# A nanobody against a cupin domain

The surface covered by this binder ran across a set of β-strands and the loops beside them, and out along the target's C-terminal tail. The target was a cupin domain-containing protein from Solirubrobacterales, and the binder was a 118-residue nanobody.

Target sequence: MRWDDQEFTEVRPGIFGATIDSDQLTVTVYRYEPGCAWETHEHPEDQVTFIAEGGTVDFVVDGRPAPMSAGELAVIPGGVPHSATVAADGERVISVNVWRLRSRTP

Starting nanobody: QVKLEESGGGLVQAGGSLRLSCAASGSTSSIRIMGWFRQAPGKEREFVADIDTISNITYYADSVKGRFTIYRDNYKNTVYLQMNSLKPEDTAVYYCNALDVLFQEYYWGQGTQVTVSS

Predicted starting complex, target first:
Amino acid sequence: MRWDDQEFTEVRPGIFGATIDSDQLTVTVYRYEPGCAWETHEHPEDQVTFIAEGGTVDFVVDGRPAPMSAGELAVIPGGVPHSATVAADGERVISVNVWRLRSRTP
Amino acid sequence: QVKLEESGGGLVQAGGSLRLSCAASGSTSSIRIMGWFRQAPGKEREFVADIDTISNITYYADSVKGRFTIYRDNYKNTVYLQMNSLKPEDTAVYYCNALDVLFQEYYWGQGTQVTVSS
């Protein structure tokens, strides 16, 4: 399958997402357009984030800048606050996120 | 935006039954997990049960296994918690919870009170 064949939904202004079905994992593909922002958030699951192509996503993880570009991947531990932006003069970014599907921690 | 509305709480005697309902409305197409947590006075909120909206696989806390059943209505984006053999220890505010995997958001209802008298 190809990321550009997926059905995308705008989840934040300039951020589009698609889900890949799995019984045990949450798998999403995100397309970040220049100038977009995903506000600081957290969830109890560990998150694997992989930047598949394009420019740089300016992540902030636990209050620290953590920019990521194509070919990079990271694990954001569960409960750690994080946000993401792409510069208005930047390049579109394609990322893949993977979580464990189920959490029992509120 | 997703809204969760709980109903079905109330006062019941020990050994009795109640059915809680949680209706999801709004942009619900990427909701994968729906379920219930509860919080008794002076205690931390605890997991009760959940269901995967695609596979219908369920999971229960040990304290409610065999007494509570979670299931969903495919037509209404609604999840039910059938609570049988209720005990005074089940007294709590029950909160519906949903995970939207695409928006990466957990939604919570306002809660419904369940009171089990001895």

All the complexes were modeled, so the structures and binding outcomes were predictions rather than measurements. Numbering runs sequentially along each chain, without an antibody scheme, and residues are the binder's unless marked as the target's. Each design was built on the baseline, the best design up to then, and compared with it.

## 1. Positions 52 and 103

With Asp52 to Leu in CDR2 and Phe103 to Pro in CDR3, predicted binding matched the baseline, and neither edit was kept. Leu52 rested against target Asp23, which the aspartate had only grazed. Pro103 still met target Val11 and added Trp38, so an aromatic ring seemed unnecessary here.

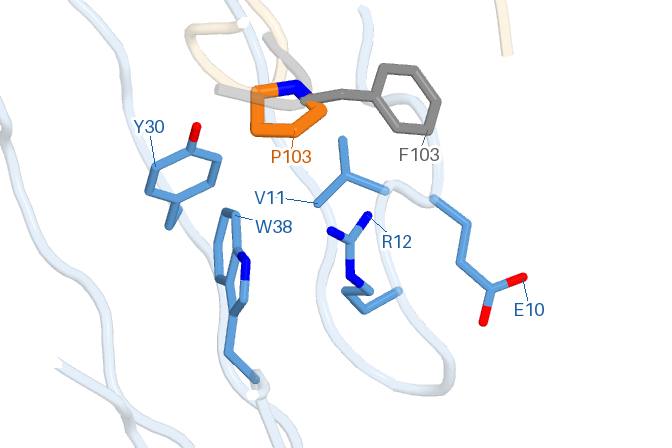
Phe103 to Pro near target Val11 and Trp38, with the old side chain gray, the new one orange and target residues blue. In every panel, a dashed line is a polar contact in that particular model; a bond that most other predictions lack is treated as absent in the text.

## 2. Positions 59, 105 and 106

Modeling suggested that after Tyr59 to Leu, Glu105 to Ser and Tyr106 to Val, the binder retained its affinity. The baseline stayed. Leu59 lay against target Arg104 as the tyrosine had, while the other edits gave up a salt bridge to target Arg12 and a hydrogen bond to target Glu45. New bonds from Arg32 in CDR1 may have compensated.

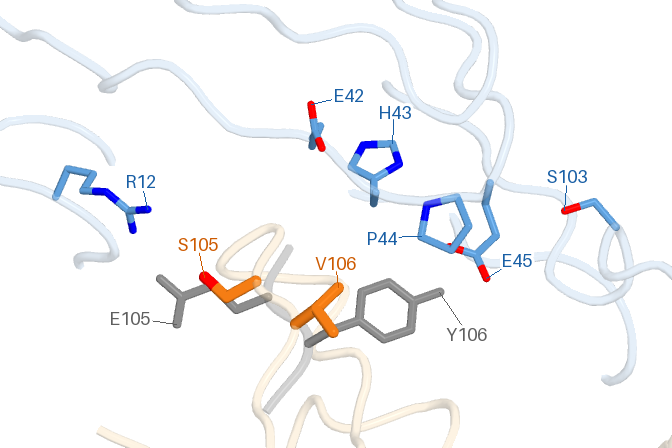
Tyr106 to Val and Glu105 to Ser, with target Arg12, Pro44 and Glu45.

## 3. Positions 50, 54 and 101

Given Asp50 to Gln, Ile54 to Arg and Val101 to Gly, the binder's hold was expected to loosen, and the edits were dropped. Arg54 gained a salt bridge to target Asp21, but neutral Gln50 exchanged two, with target Arg102 and Arg104, for a hydrogen bond to target Ser103. Gly101 had no side chain to cover target Thr26. Either loss could have mattered.

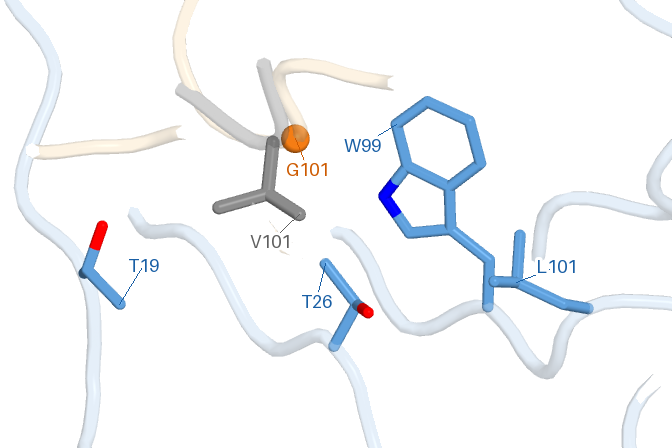
Val101 to Gly, with target Thr26, Trp99 and Leu101.

## 4. Positions 54, 58 and 103

The predicted verdict on Ile54 to Trp, Thr58 to Asn and Phe103 to Leu was neutral, leaving the baseline in place. Trp54 reached target Thr19, position 58 remained peripheral, and leucine replaced phenylalanine against target Val11, one hydrophobic group for another.

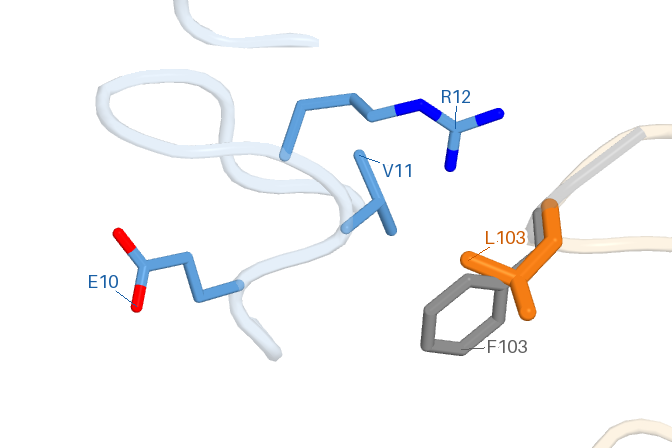
Phe103 to Leu beside target Glu10, Val11 and Arg12.

## 5. Positions 55, 102 and 105

Carrying Ser55 to His, Leu102 to Trp and Glu105 to Gln, the binder was predicted to bind far worse, and it was discarded. It found no reliable placement on the target. Leu102 had nestled among target Thr9, Val11, Gly17, Ala18 and Thr19, so tryptophan may have been too bulky, although that edit was never tested alone.

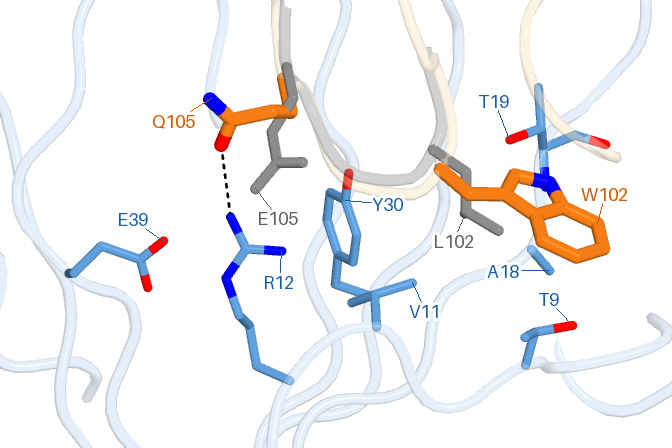
Leu102 to Trp and Glu105 to Gln, with target Val11, Arg12, Ala18 and Thr19.

## 6. Positions 58 and 106

With Thr58 to Leu and Tyr106 to Phe, modeled binding was weaker, and the baseline stood. Position 58 still only brushed target Arg102. Lacking a hydroxyl, Phe106 lost the hydrogen bond to target Glu45 and eased away from Pro44. Design 2 had tolerated similar losses, however, so the contacts did not fully explain this result.

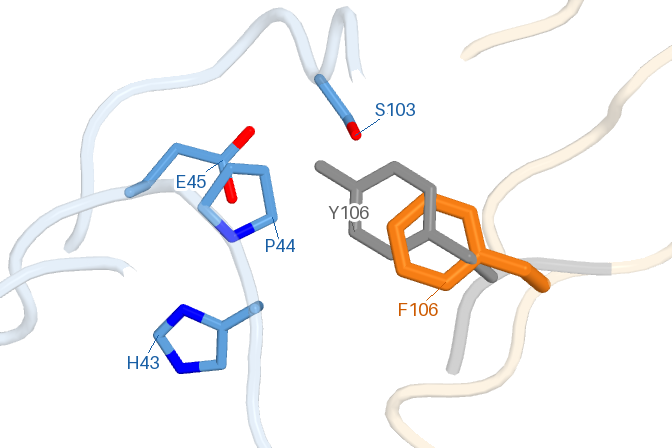
Tyr106 to Phe near target His43, Pro44 and Glu45.

## 7. Positions 33 and 106

Upon Ile33 to Tyr and Tyr106 to Gly, the binder lost affinity in the model, and both edits were set aside. Tyr33 preserved the contacts with target Leu101 and Arg102 and bonded to the latter's backbone, but Ile57 lost its own bond to that arginine. Gly106 let go of the target and may have made CDR3 more flexible.

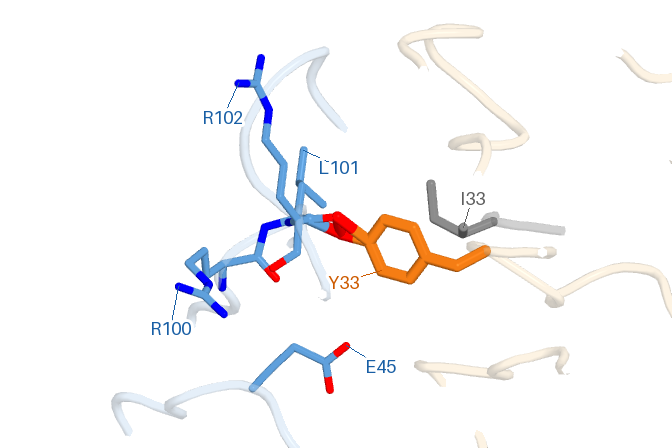
Ile33 to Tyr, with target Leu101 and Arg102.

## 8. Positions 101 and 104

Val101 to Ile and Gln104 to Asn were expected to loosen the hold, and the pair was not kept. Ile101 added target Thr19 to its contact with Thr26. Gln104 had hydrogen-bonded to target Tyr30 and His41 while lying against Trp38 and Trp99. Asparagine, one carbon shorter, lost all of that, suggesting that this pocket required reach.

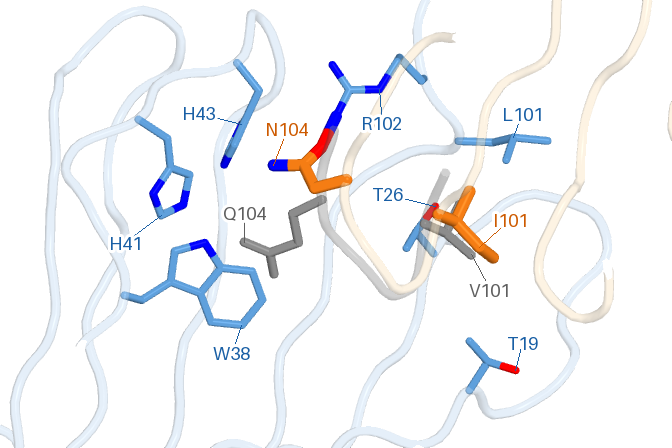
Gln104 to Asn and Val101 to Ile, with target Thr19, Thr26, Trp38 and His41.

## 9. Positions 32 and 103

Arg32 to Pro with Phe103 to Leu was predicted to be highly detrimental, and the baseline remained. No dependable complex emerged. Since design 4 had tolerated Leu103, suspicion fell on the proline, which could not reproduce the arginine's hydrogen bond to the backbone of target Ser22 and might have distorted CDR1.

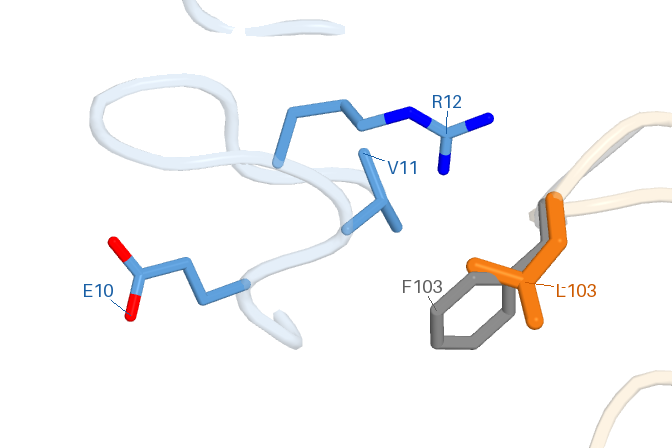
Phe103 to Leu, with target Val11 and Arg12.

## 10. Positions 58 and 59

With Thr58 to Ser and Tyr59 to Ala, the model indicated much the same binding, so nothing was carried forward. Ser58 lost an already marginal contact, and even alanine still touched target Arg104. The large ring at 59 appeared dispensable.

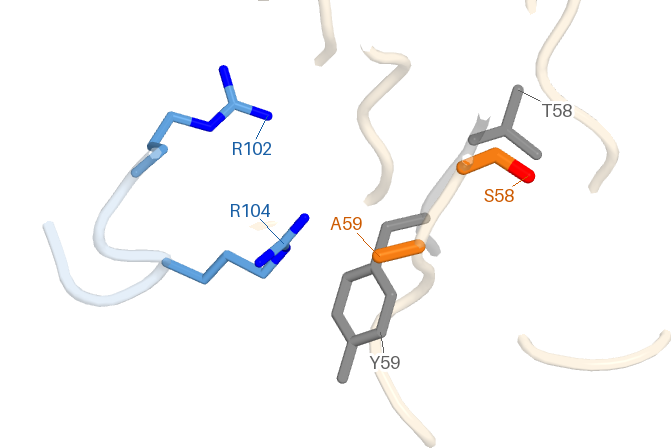
Tyr59 to Ala and Thr58 to Ser near target Arg102 and Arg104.

## 11. Positions 33 and 50

With Ile33 to Glu and Asp50 to Gln, predicted binding was about equal to the baseline's, and the baseline stayed. Glu33 still touched target Leu101 but came near the like charge of target Glu45, and Gln50 again forfeited both salt bridges. Those bridges thus seemed inessential, though Leu102's added packing on target Thr28 and Tyr30 may have masked a cost.

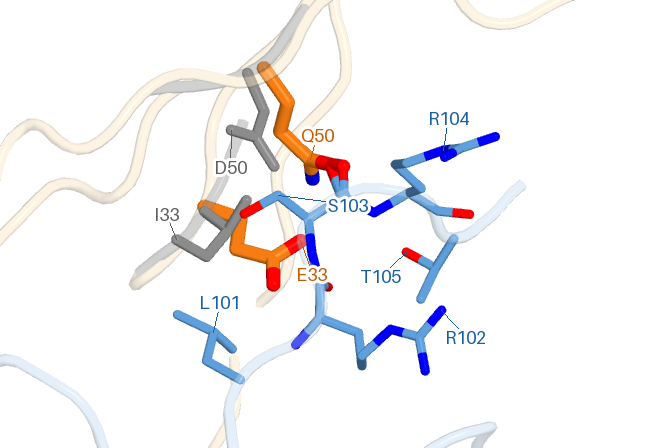
Ile33 to Glu and Asp50 to Gln along target Leu101, Arg102, Ser103 and Arg104.

## 12. Positions 52, 57 and 106

Modeling suggested that affinity held after Asp52 to Glu, Ile57 to Leu and Tyr106 to Phe, and none was adopted. The longer Glu52 reached target Arg102 to form a salt bridge, while Leu57 and Phe106 both lost contact with the target. Gains and losses may have canceled.

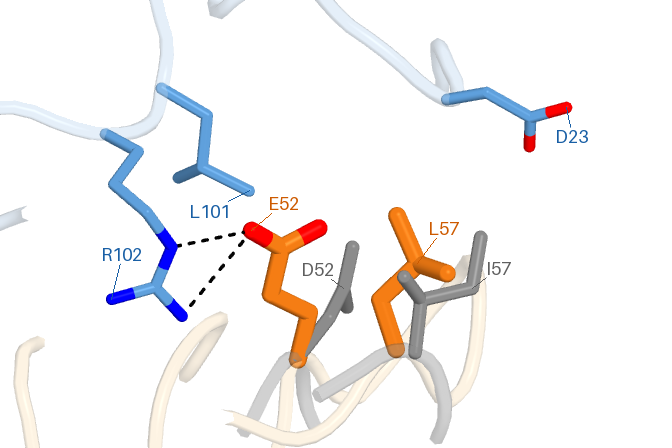
Asp52 to Glu and Ile57 to Leu, with target Asp23, Leu101 and Arg102.

## 13. Positions 103, 104 and 105

Given Phe103 to Gln, Gln104 to Glu and Glu105 to Gln, the hold was expected to tighten, and this design became the baseline. Glu104 kept glutamine's length and its pocket partners, and added a hydrogen bond to target Asn97, plausibly because a carboxylate suited the surrounding donors. Gln103 traded packing on target Val11 for a hydrogen bond to Arg12, whose salt bridge with position 105 disappeared. The gain could not be assigned to one edit.

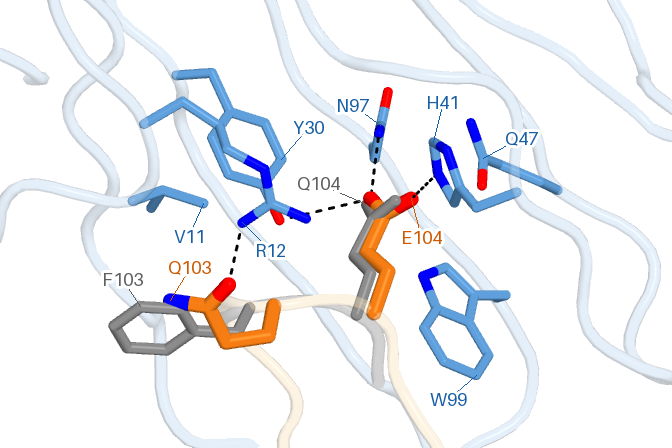
Gln104 to Glu and Phe103 to Gln, with target Arg12, Tyr30, His41 and Asn97.

## 14. Positions 52, 55 and 101

The predicted verdict on Asp52 to Leu, Ser55 to Asp and Val101 to Ile was beneficial, and all three entered the baseline. Leu52 settled against target Leu101 and Arg102, and Asp55 formed a salt bridge with that arginine. Ile101 spread from target Thr26 onto Thr28, Trp99 and Leu101, apparently filling the patch better than valine. Its return supported the idea that Asn104 had been the problem in design 8.

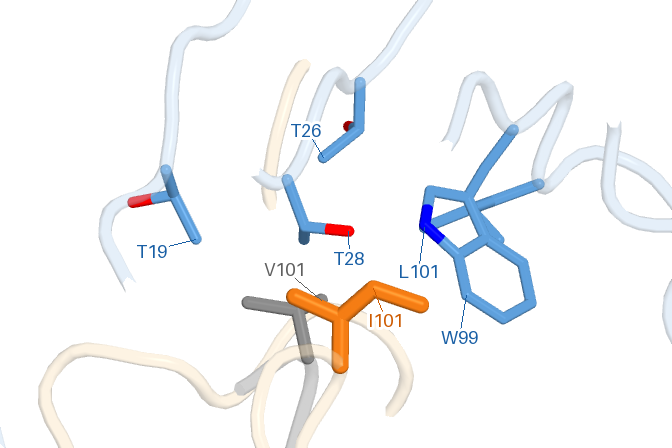
Val101 to Ile among target Thr26, Thr28, Trp99 and Leu101.

## 15. Positions 59 and 101

With Tyr59 to Gly and Ile101 to Leu, the model pointed to better binding, and both edits joined the baseline. Leu101 covered the same residues as isoleucine. Gly59 gave up the tyrosine's contacts with target Arg102 and Arg104, but Asp50 gained hydrogen bonds to target Ser103 and the backbone of Arg104. Removing the ring may have let the target's tail settle closer.

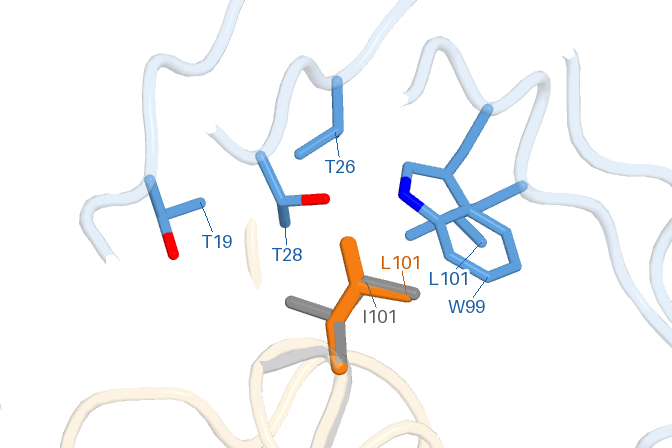
Ile101 to Leu against target Thr26, Thr28, Trp99 and Leu101.

## 16. Positions 59, 101 and 103

With Gly59 to Tyr, Leu101 to Val and Gln103 to Ala, computed binding was far weaker, and the baseline stood. Val101 no longer reached target Leu101, and Ala103 lost target Val11 and Arg12. With the tyrosine back against target Arg104, Asp50 lost its bond to target Ser103. All three changes may have contributed.

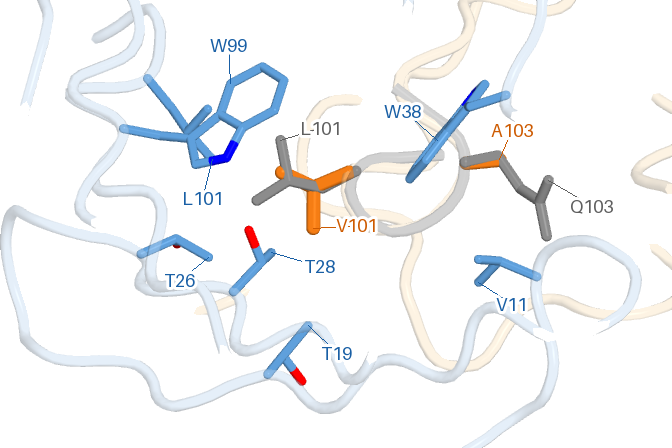
Leu101 to Val and Gln103 to Ala, with target Val11, Thr26, Trp99 and Leu101.

## 17. Positions 59 and 104

Modeling suggested that upon Gly59 to Tyr and Glu104 to Arg, the binder lost much of its affinity, and the edits were discarded. Arg104 still made hydrogen bonds in the pocket, swapping target Asn97 for Gln47, but its bulk and reversed charge may have suited the site poorly. Tyr59 lay on target Arg102, and Asp50's bond to target Ser103 vanished again, so the arginine could not be blamed alone.

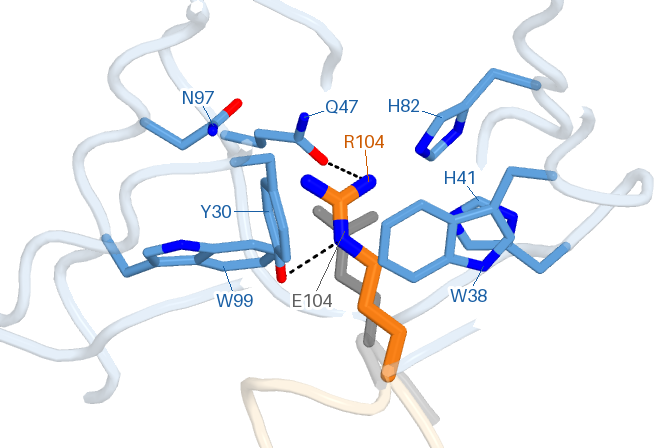
Glu104 to Arg among target Tyr30, His41, Gln47, His82 and Asn97.

## What the target wants from a binder

The best design was number 15, predicted to bind far better than the starting nanobody. It carried Leu52, Asp55, Gly59, Leu101, Gln103, Glu104 and Gln105.

Final nanobody: QVKLEESGGGLVQAGGSLRLSCAASGSTSSIRIMGWFRQAPGKEREFVADILTIDNITGYADSVKGRFTIYRDNYKNTVYLQMNSLKPEDTAVYYCNALDLLQEQYYWGQGTQVTVSS

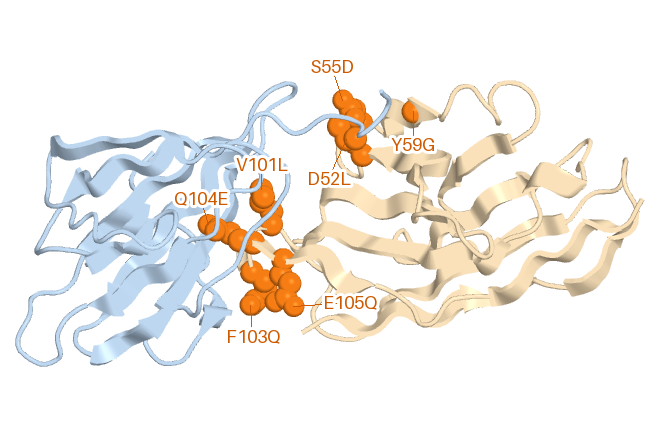
The final complex, with the target pale blue, the binder pale orange and side chains that differ from the start as orange spheres.

Every edit came in a group, so these preferences were inferences. In CDR3, the predictions favored glutamate at 104, long enough to bond with target Tyr30, His41, His82 and Asn97 while lying against Trp38 and Trp99. They favored leucine or isoleucine at 101, over target Thr26, Thr28, Trp99 and Leu101, and leucine at 102, against target Gly17 and Ala18. Gln103 supplied a polar partner for target Arg12, and Tyr106 one for target Glu45.

Elsewhere, the predictions favored keeping Arg32 opposite target Asp21. Along the target's tail, they favored Leu52, Asp50 and the framework's Phe37 and Phe47, with glycine leaving room at 59. Positions 58 and 105 seemed to offer little.

The predictions argued against proline at 32, tryptophan at 102, a shortened or positive side chain at 104, shrinking 101, and restoring tyrosine at 59 once the tail had settled against Asp50.